Refining a minibinder against a Microbispora rosea cupin

The starting design was a 94-residue minibinder, modelled against a cupin domain-containing protein from Microbispora rosea.

Target sequence: MALDVAACADIIHAVGVWQHGPGVSTDTEADEVFVVLRGSATIEVENGPVLDVGPGDVVLMPGGARTVWTVHETLRKVYAVRP

Starting binder: MKIEKVVEDGGVYLFRIELDEPYENLYNFIAQLALIIYLYENGLNDLLDELPEDVNDIPIEYDEEKGEVKITFKGKEFVFKKEFLEKFIKAILQ

The two are predicted to dock like this:
């Protein structure tokens, strides 16, 4: 049984690149998947886990999650946002 | 390529993936990422949890003339357009 590639395209609404230099910032996350390409950060998810991320890490994040990002080294990620 | 599920808590997942290989392995990585996204988005968490630690064990077939990538996983076939995967690849290589 094969599933159509069109279903994947319908799920992944937008693809982008995000970069942030060292520092602390807060965010309300979209319902997204992202891949860290370089850099490092600690992400504190409100009422959730604390993530230590670096190159090659893939994060699946539910929409509406409130986060605190402590970026240790300039972090670059590719992300995909669901509708 | 190796994949490790490091965190699963409250709908948040962290997968750690080692990407040490040439562009062919990058295509494999992006194809596996597309599979992971599809499984997550369609609520197929049981299949998501069954991903092997060594994702190279998952058969991937490339059809360059159709512009399609086919992944066979747990007796099912998942077909993704190469054009979509190339958006990720170009963004990653930038």
């Amino acid at each position: 049984m094969a599933l159509d590639v069109a279903a994947c395209a319908d799920i992944i609404h937008a693809v982008g690149v995000w970069q942030h230099g060292p520092g602390v910032s807060t965010d309300t996350e979209a319902d997204e998947v992202f891949v860290v390409l370089r850099g490092s950060a600690t992400i504190e998810v409100e009422n959730g886990p604390v993530l230590d991320v670096g190159p090659g890490d893939v994060v699946l994040m539910p929409g509406g999650a409130r986060t605190v990002w402590t970026v240790h080294e300039t972090l670059r990620k590719v992300y995909a946002v669901r509708p | 390529m190796k994949i490790e599920k490091v965190v699963e808590d409250g709908g948040v997942y962290l997968f750690r993936i080692e990407l040490d290989e040439p562009y062919e392995n990058l295509y494999n990585f992006i194809a596996q990422l597309a599979l992971i996204i599809y499984l997550y988005e369609n609520g197929l968490n049981d299949l998501l949890d069954e991903l092997p630690e060594d994702v190279n064990d998952i058969p991937i077939e490339y059809d360059e003339e159709k512009g399609e990538v086919k992944i066979t996983f747990k007796g099912k076939e998942f077909v993704f357009k190469k054009e979509f995967l190339e958006k990720f690849i170009k963004a990653i290589l930038q």

The binder's second strand ran along the target's G56 to L60 stretch, joined by backbone hydrogen bonds from Y13, F15 and I17, while binder R16 formed a salt bridge with target D57. Its first helix lay across target V33, V35, V58 and L60, and its third helix reached target V15, L37, V78 and A80. Its first strand touched target P49 and L51, and its fifth followed the target's N-terminal segment.

However plausible they seem, all the structures and binding effects here were computed, not measured. Each mutant was made from, and compared with, the best design so far, called the incumbent. Substitutions always refer to the binder.

1. F80N replaced a fifth-strand phenylalanine that rested against target C8. Predicted affinity stood about level with that of the incumbent, which was kept. The asparagine only grazed C8, while binder F88 picked up target I12. The ring's contact apparently counted for little, or was compensated.

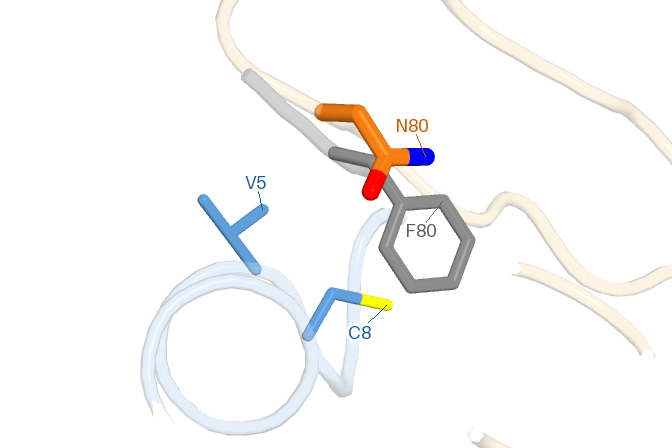
F80N beside target V5 and C8, with the old side chain in gray, the new one in orange and target residues in blue. Here and below, any dashes link polar atoms that lie close in one sampled model; only those that persist from model to model count as bonds in the text.

2. E41K reversed the charge of a first-helix residue that touched target I11 and formed a salt bridge with target R82. The complex was predicted to form more readily, and the mutant became the incumbent. The lysine hydrogen-bonded to the backbone of target D31, and binder K76 gained a salt bridge with target D4. Removing a negative charge near the target's acidic D31 and E32 may have outweighed placing a positive one near R82.

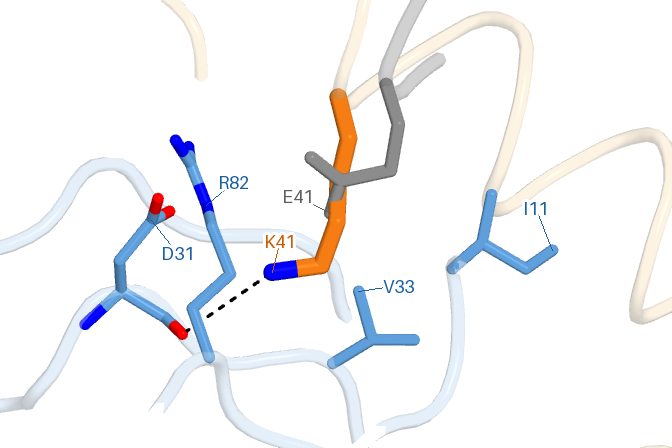
E41K with target I11, D31, V33 and R82.

3. F15M and E77R came together. Binder F15 had touched target L60 and bonded to the V58 backbone, while binder E77 had touched target L3 and bonded to the D4 backbone. Grafting the pair onto the incumbent greatly loosened its predicted grip. The methionine kept the backbone bond but leaned on V58 instead of L60, and the arginine traded its predecessor's contacts for target A2. Either change could have been responsible.

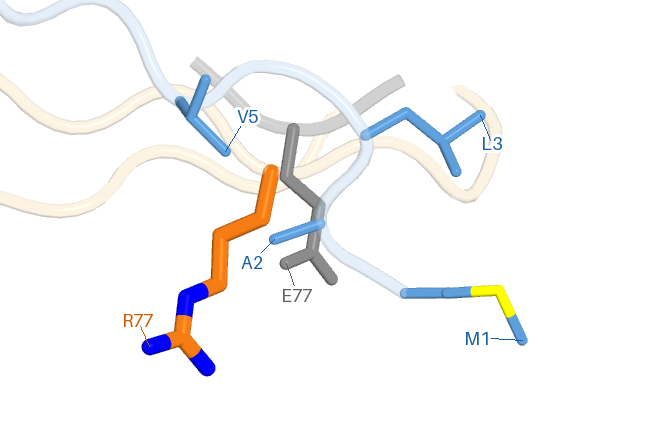
E77R with target M1, A2, L3 and V5.

4. Q32L changed a first-helix glutamine that had no lasting contact with the target. Predicted affinity rose above the incumbent's, and the substitution was carried forward. The leucine made no steady contact either. Binder Y38 moved from target A6 to C8, and binder K76 lost its salt bridge. These contacts do not explain the gain, though leucine may have stabilized the helix.

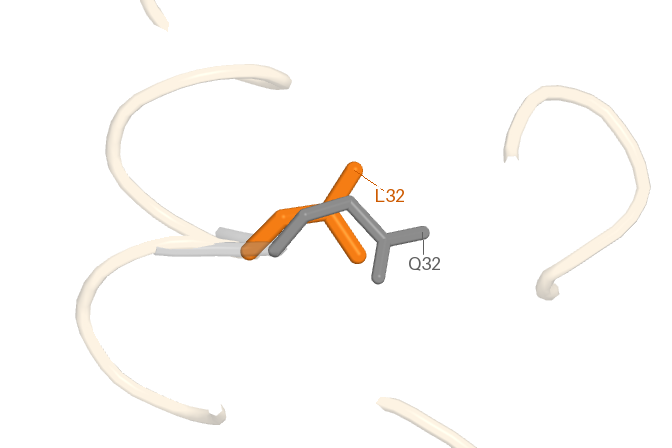
Q32L, with no target residue close enough to be drawn.

5. L33M altered a first-helix leucine seated against target V35 and V58. In the model the complex formed less readily, so the leucine stayed. Methionine reached the same valines, while binder V12 lost target M61. A flexible, unbranched chain perhaps suited this hydrophobic patch less well than a branched one.

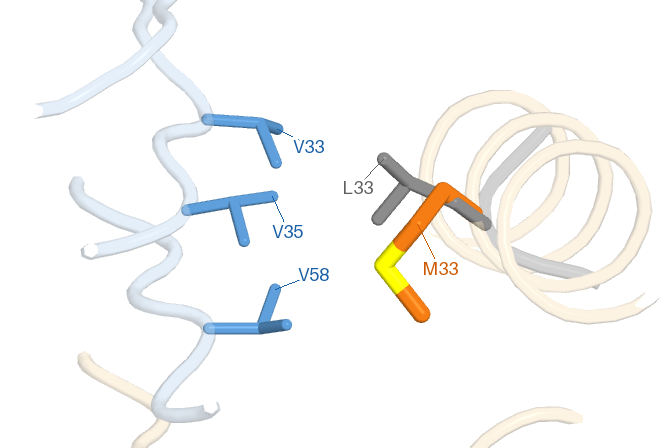
L33M with target V33, V35 and V58.

6. Y13P, L33Y, I36T and K41E were combined. Binder Y13 and I36 had touched target L60, binder L33 the target valines, and binder K41 target I11, E32 and R82. The set greatly weakened the predicted grip and was dropped. No reliable bound arrangement emerged. Proline lacks the amide hydrogen used in strand pairing, making it a plausible culprit, but no substitution was tested alone.

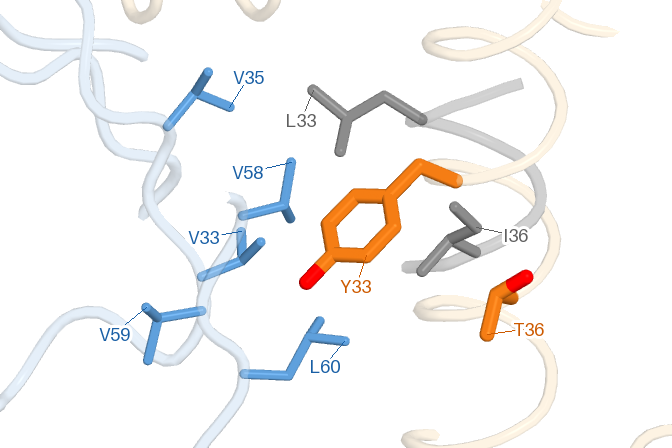
L33Y and I36T laid onto the earlier design's pose, with target V33, V35, V58 and L60.

7. D9E, L33I, I37F and F84G changed residues that touched, respectively, target P49, V35 and V58, V33, and I12. Computed affinity stood above the incumbent's, and all four were carried forward. Binder F37 spread across target I11, E32, V33, L60, V81 and R82, and binder I33 added target V33. The glutamate stayed on P49, and the glycine hardly reached I12. Binder K41 gained a salt bridge with target D31, and binder V79 a backbone bond with target A9. Fuller packing under the first helix probably helped, though the credit belongs to the group.

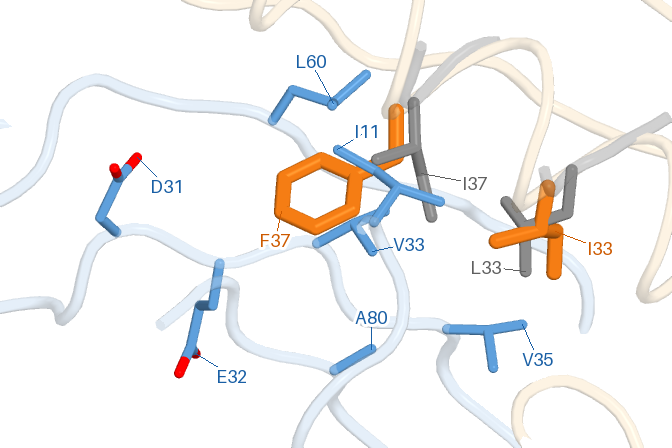
I37F and L33I with target I11, E32, V33, V35 and L60.

8. F37I and Y40H replaced that broadly engaged phenylalanine and a tyrosine lying against target L60 and M61. The complex was expected to form less readily, and the incumbent held. The isoleucine reached only target I11 and V33, the histidine kept only L60, and binder V79 lost its backbone bond. Both smaller side chains covered less of the target, a likely source of the cost.

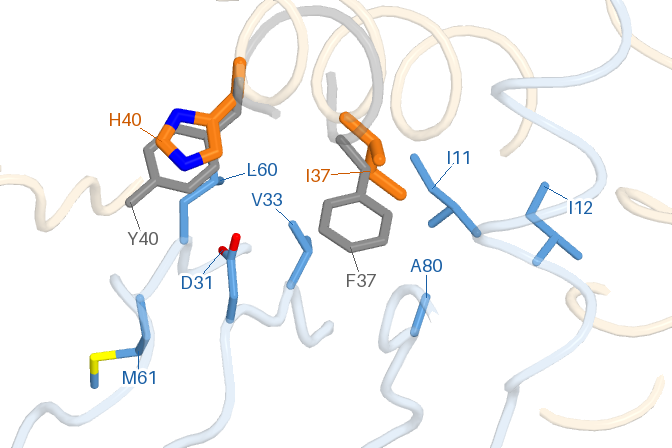
F37I and Y40H with target I11, V33, L60 and M61.

9. L14F enlarged a second-strand residue that touched target D57. Adding it to the incumbent loosened the modelled grip, and it was discarded. Yet the ring reached target L51, D52, V53 and V59 as well as D57. The contacts do not account for the loss, a reminder that touching more of the target need not mean fitting it better.

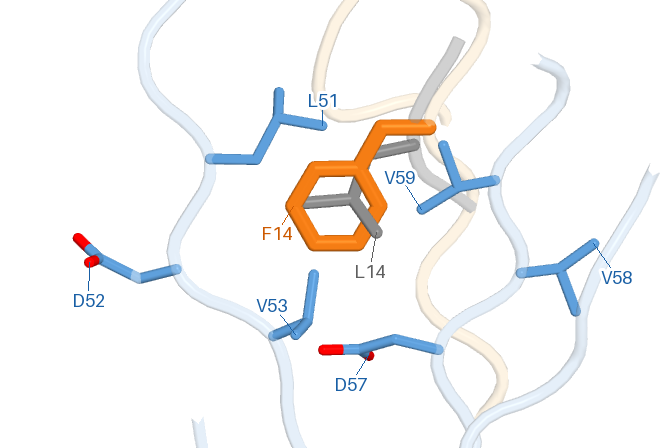
L14F with target L51, D52, V53, D57 and V59.

10. K5I and F37I paired a change at a first-strand lysine, which had no steady target contact, with removal of the ring spanning target I11 to R82. Predicted affinity fell below that of the incumbent, which remained. Binder I5 stayed clear of the target, I37 again reached only target I11 and V33, and binder I33 lost target V33 and V35. The echo of mutant 8 pointed toward the missing ring, although F37I was never tried alone.

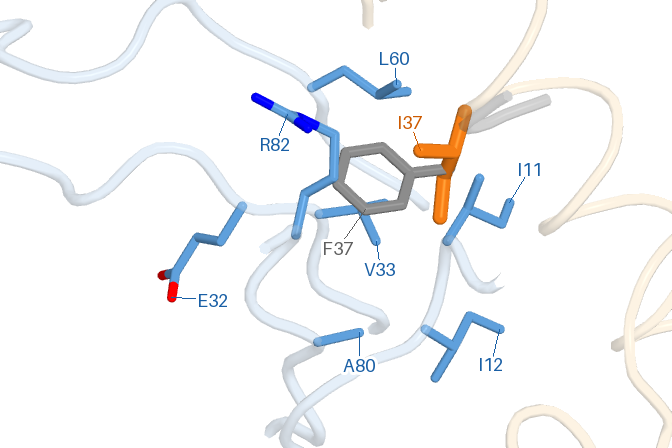
F37I with target I11, E32, V33, L60 and R82.

11. F78M replaced a fifth-strand phenylalanine that just brushed target C8. The modelled complex formed less readily, so F78 was retained. The methionine had no lasting target contact, and binder F37 lost target E32 and L60. The original ring may have helped indirectly, by bracing the binder's fold.

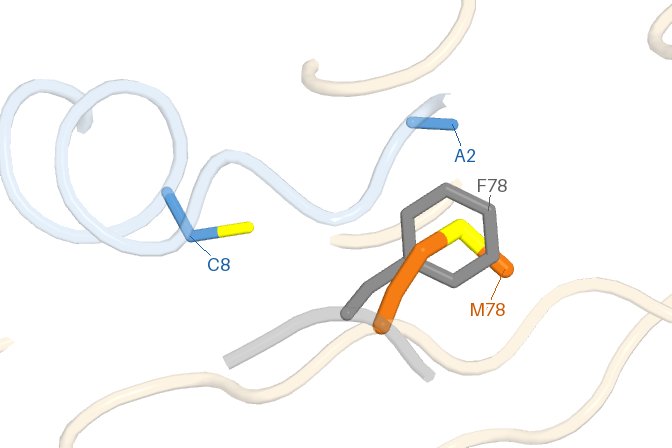
F78M with target A2 and C8.

12. K41L removed a lysine that touched target I11 and formed a salt bridge with target D31. It left the predicted grip essentially unchanged and was not adopted. The leucine settled against target V33, A80 and R82. Nonpolar contact could apparently stand in for the salt bridge, consistent with E41K having helped partly by removing an acid.

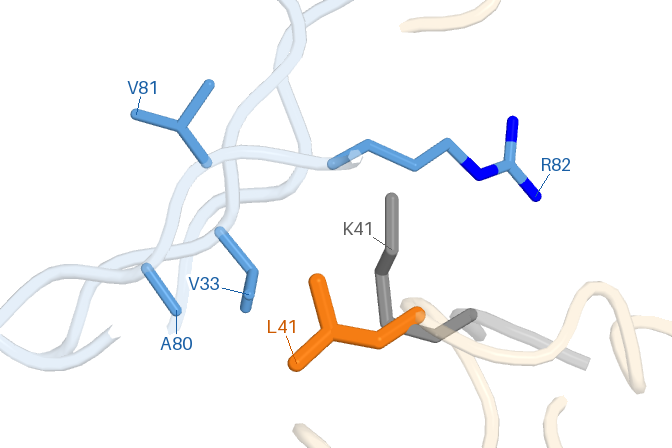
K41L with target V33, A80, V81 and R82, the old binder laid onto the new pose.

13. V7T, E9D, F29M and F37M arrived together. Binder V7 had touched target P49 and L51, binder E9 target P49, binder F29 target V35, and binder F37 the patch around target V33. Predicted affinity stood far below the incumbent's, and the set was rejected. Positions 7 and 9 kept their partners, but M29 let go of the target, and M37 exchanged target E32, L60, V81 and R82 for I12 and A80. Losing both helix rings was the likeliest cause.

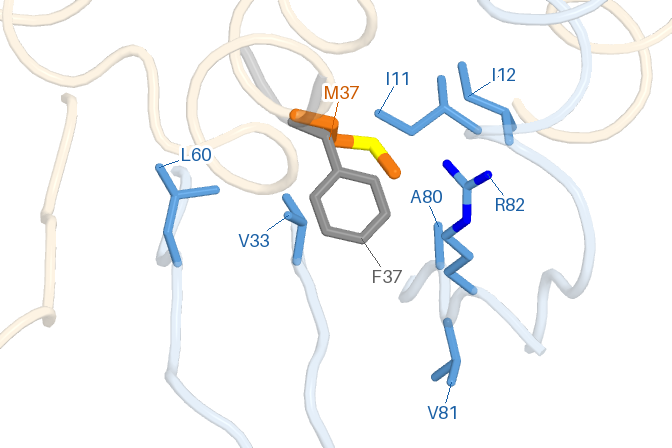
F37M with target I11, I12, V33, L60 and A80.

14. V7I and F88E changed the valine on target P49 and L51 and a third-helix phenylalanine nestled among target I12, V15, V35, V78 and A80. The complex was predicted to form far less readily, and neither was kept. The isoleucine preserved the valine's contacts, but the glutamate found no steady partner and the binder shifted. Offering a charge to such a hydrophobic surface probably did most of the damage.

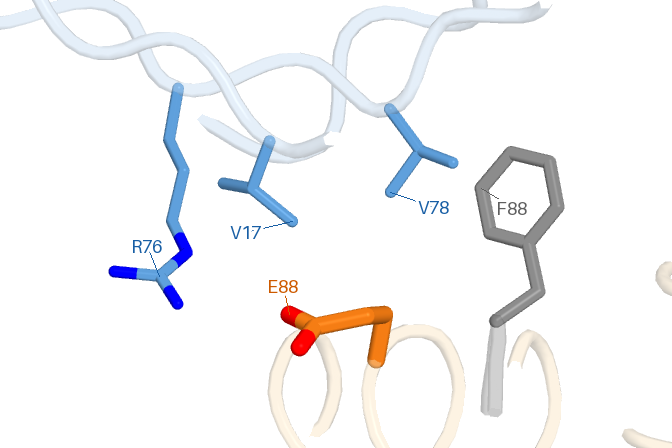
F88E with target V17, R76 and V78, the old binder laid onto the new pose.

15. I17V and L32F altered an isoleucine that touched target V58 and bonded to the target G56 backbone, and a leucine with no steady target contact. Grafting them on improved the predicted grip, giving a new incumbent. The valine kept the backbone bond but released V58, which binder F29 now reached, and binder F88 added target Y79. Binder F32 stayed off the target. Repacking within the binder may have seated its helices better, through either substitution or both.

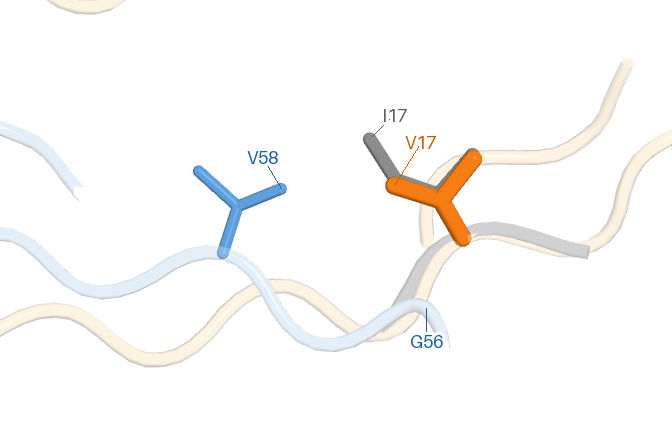
I17V with target G56 and V58.

16. E9K, V12Q, F29W and E50L were tried as a set. Binder E9 had touched target P49, binder V12 target P49, L51 and M61, and binder F29 target V35 and V58, while E50 had no steady target partner. Computed affinity dropped far below that of the incumbent, which stayed. The mutant could not be placed reliably on the target. A polar residue at 12 or an oversized ring at 29 might have disrupted the packing.

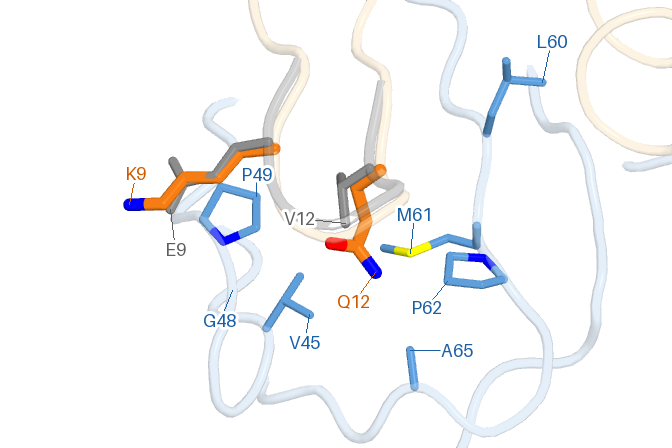
V12Q and E9K with target V45, P49, M61 and P62.

17. V17Q, F29Y, Y38V and L47N changed the backbone partner of target G56, the ring on target V35 and V58, a tyrosine on target I11, and a second-helix leucine without steady target contact. In the model the complex formed far less readily, and the set was dropped. The binder shifted, and Q17 lost the strand bond. Binder Y29 lay against target V35 and G56, and V38 against target C8. Fraying of the paired strands may have contributed.

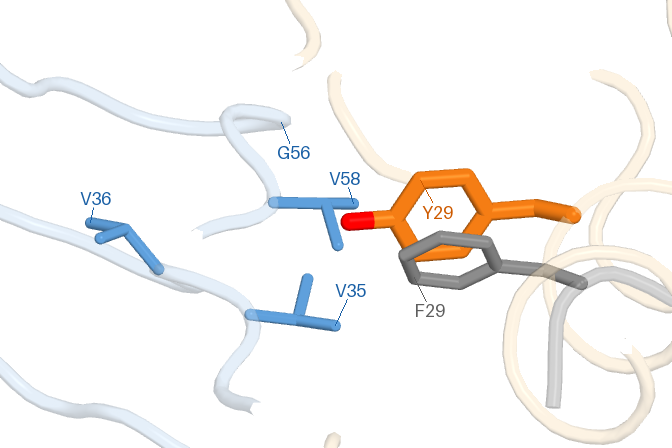
F29Y with target V35, V36, G56 and V58.

18. L85Q put a polar side chain in place of a third-helix leucine that only skimmed target I12. The predicted grip was about the same, so the incumbent stood. The glutamine made no steady target contact, while binder K87 gained a hydrogen bond to the backbone of target H13. Position 85 seemed peripheral to the interface.

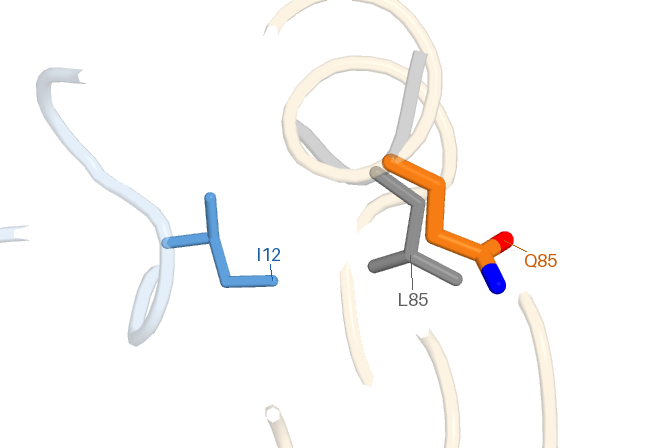
L85Q beside target I12.

19. Y13W enlarged a second-strand tyrosine that both leaned on target L60 and bonded to its backbone. Predicted affinity stood far below the incumbent's, and the tyrosine was kept. Tryptophan preserved both interactions, but binder A34, F37 and Y40 lost target I12, L60 and M61, respectively. The bulkier ring may have disturbed the seating of the first helix.

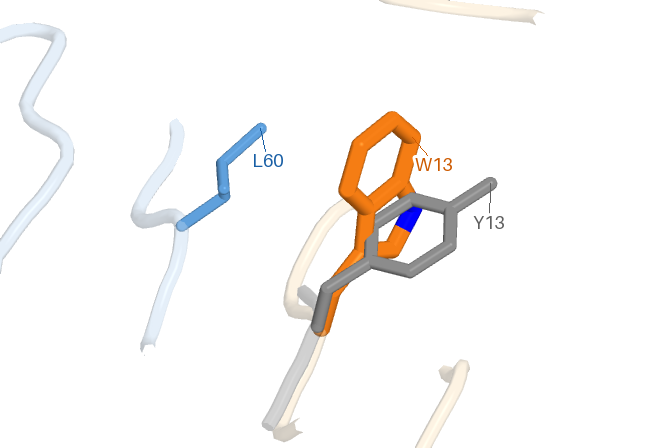
Y13W beside target L60.

The best design overall was mutant 15, predicted to bind far better than the start and modelled with a confident interface. Relative to the start, it carried D9E, I17V, Q32F, L33I, I37F, E41K and F84G.

Final binder: MKIEKVVEEGGVYLFRVELDEPYENLYNFIAFIALIFYLYKNGLNDLLDELPEDVNDIPIEYDEEKGEVKITFKGKEFVFKKEGLEKFIKAILQ

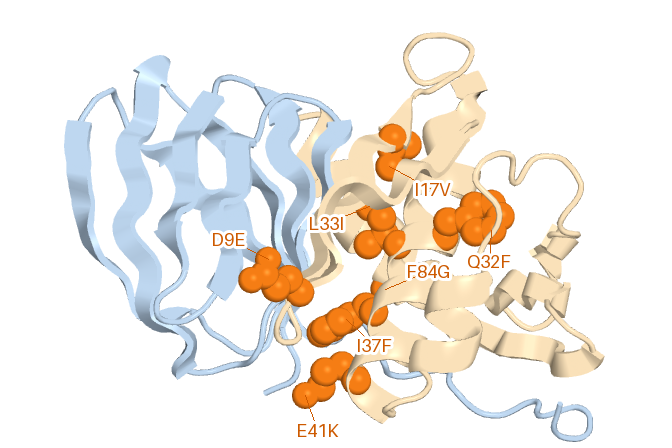
The final complex, with the target in pale blue, the binder in pale orange and the side chains that differ from the start as orange spheres.

For this target, the predictions favor a paired strand backed by close hydrophobic packing. Binder positions 13, 15 and 17 supply backbone bonds to target L60, V58 and G56, and did best as tyrosine, phenylalanine and valine, with leucine at 14 and arginine at 16 facing target D57. Binder valines at 7 and 12 cover target P49 and L51.

On the binder's first helix, the predictions favor phenylalanine at 29 and 37, a branched aliphatic residue at 33, and tyrosine at 38 and 40, together covering target I11, V33, V35, V58 and L60. Position 41, near target D31, accepts lysine or leucine, while glutamate fared worse than lysine. On the third helix, F88 fills the hydrophobic surface around target V15 and V78. Hydrophobic residues at binder 32 and 78 appear to help despite little direct contact.

The predictions argue against proline in the pairing strand, larger rings at binder 13 or 14, smaller side chains at 37 and an acid at 88. Of these warnings, only those at 13 and 14 rest on single substitutions, and the others are inferred from combined changes.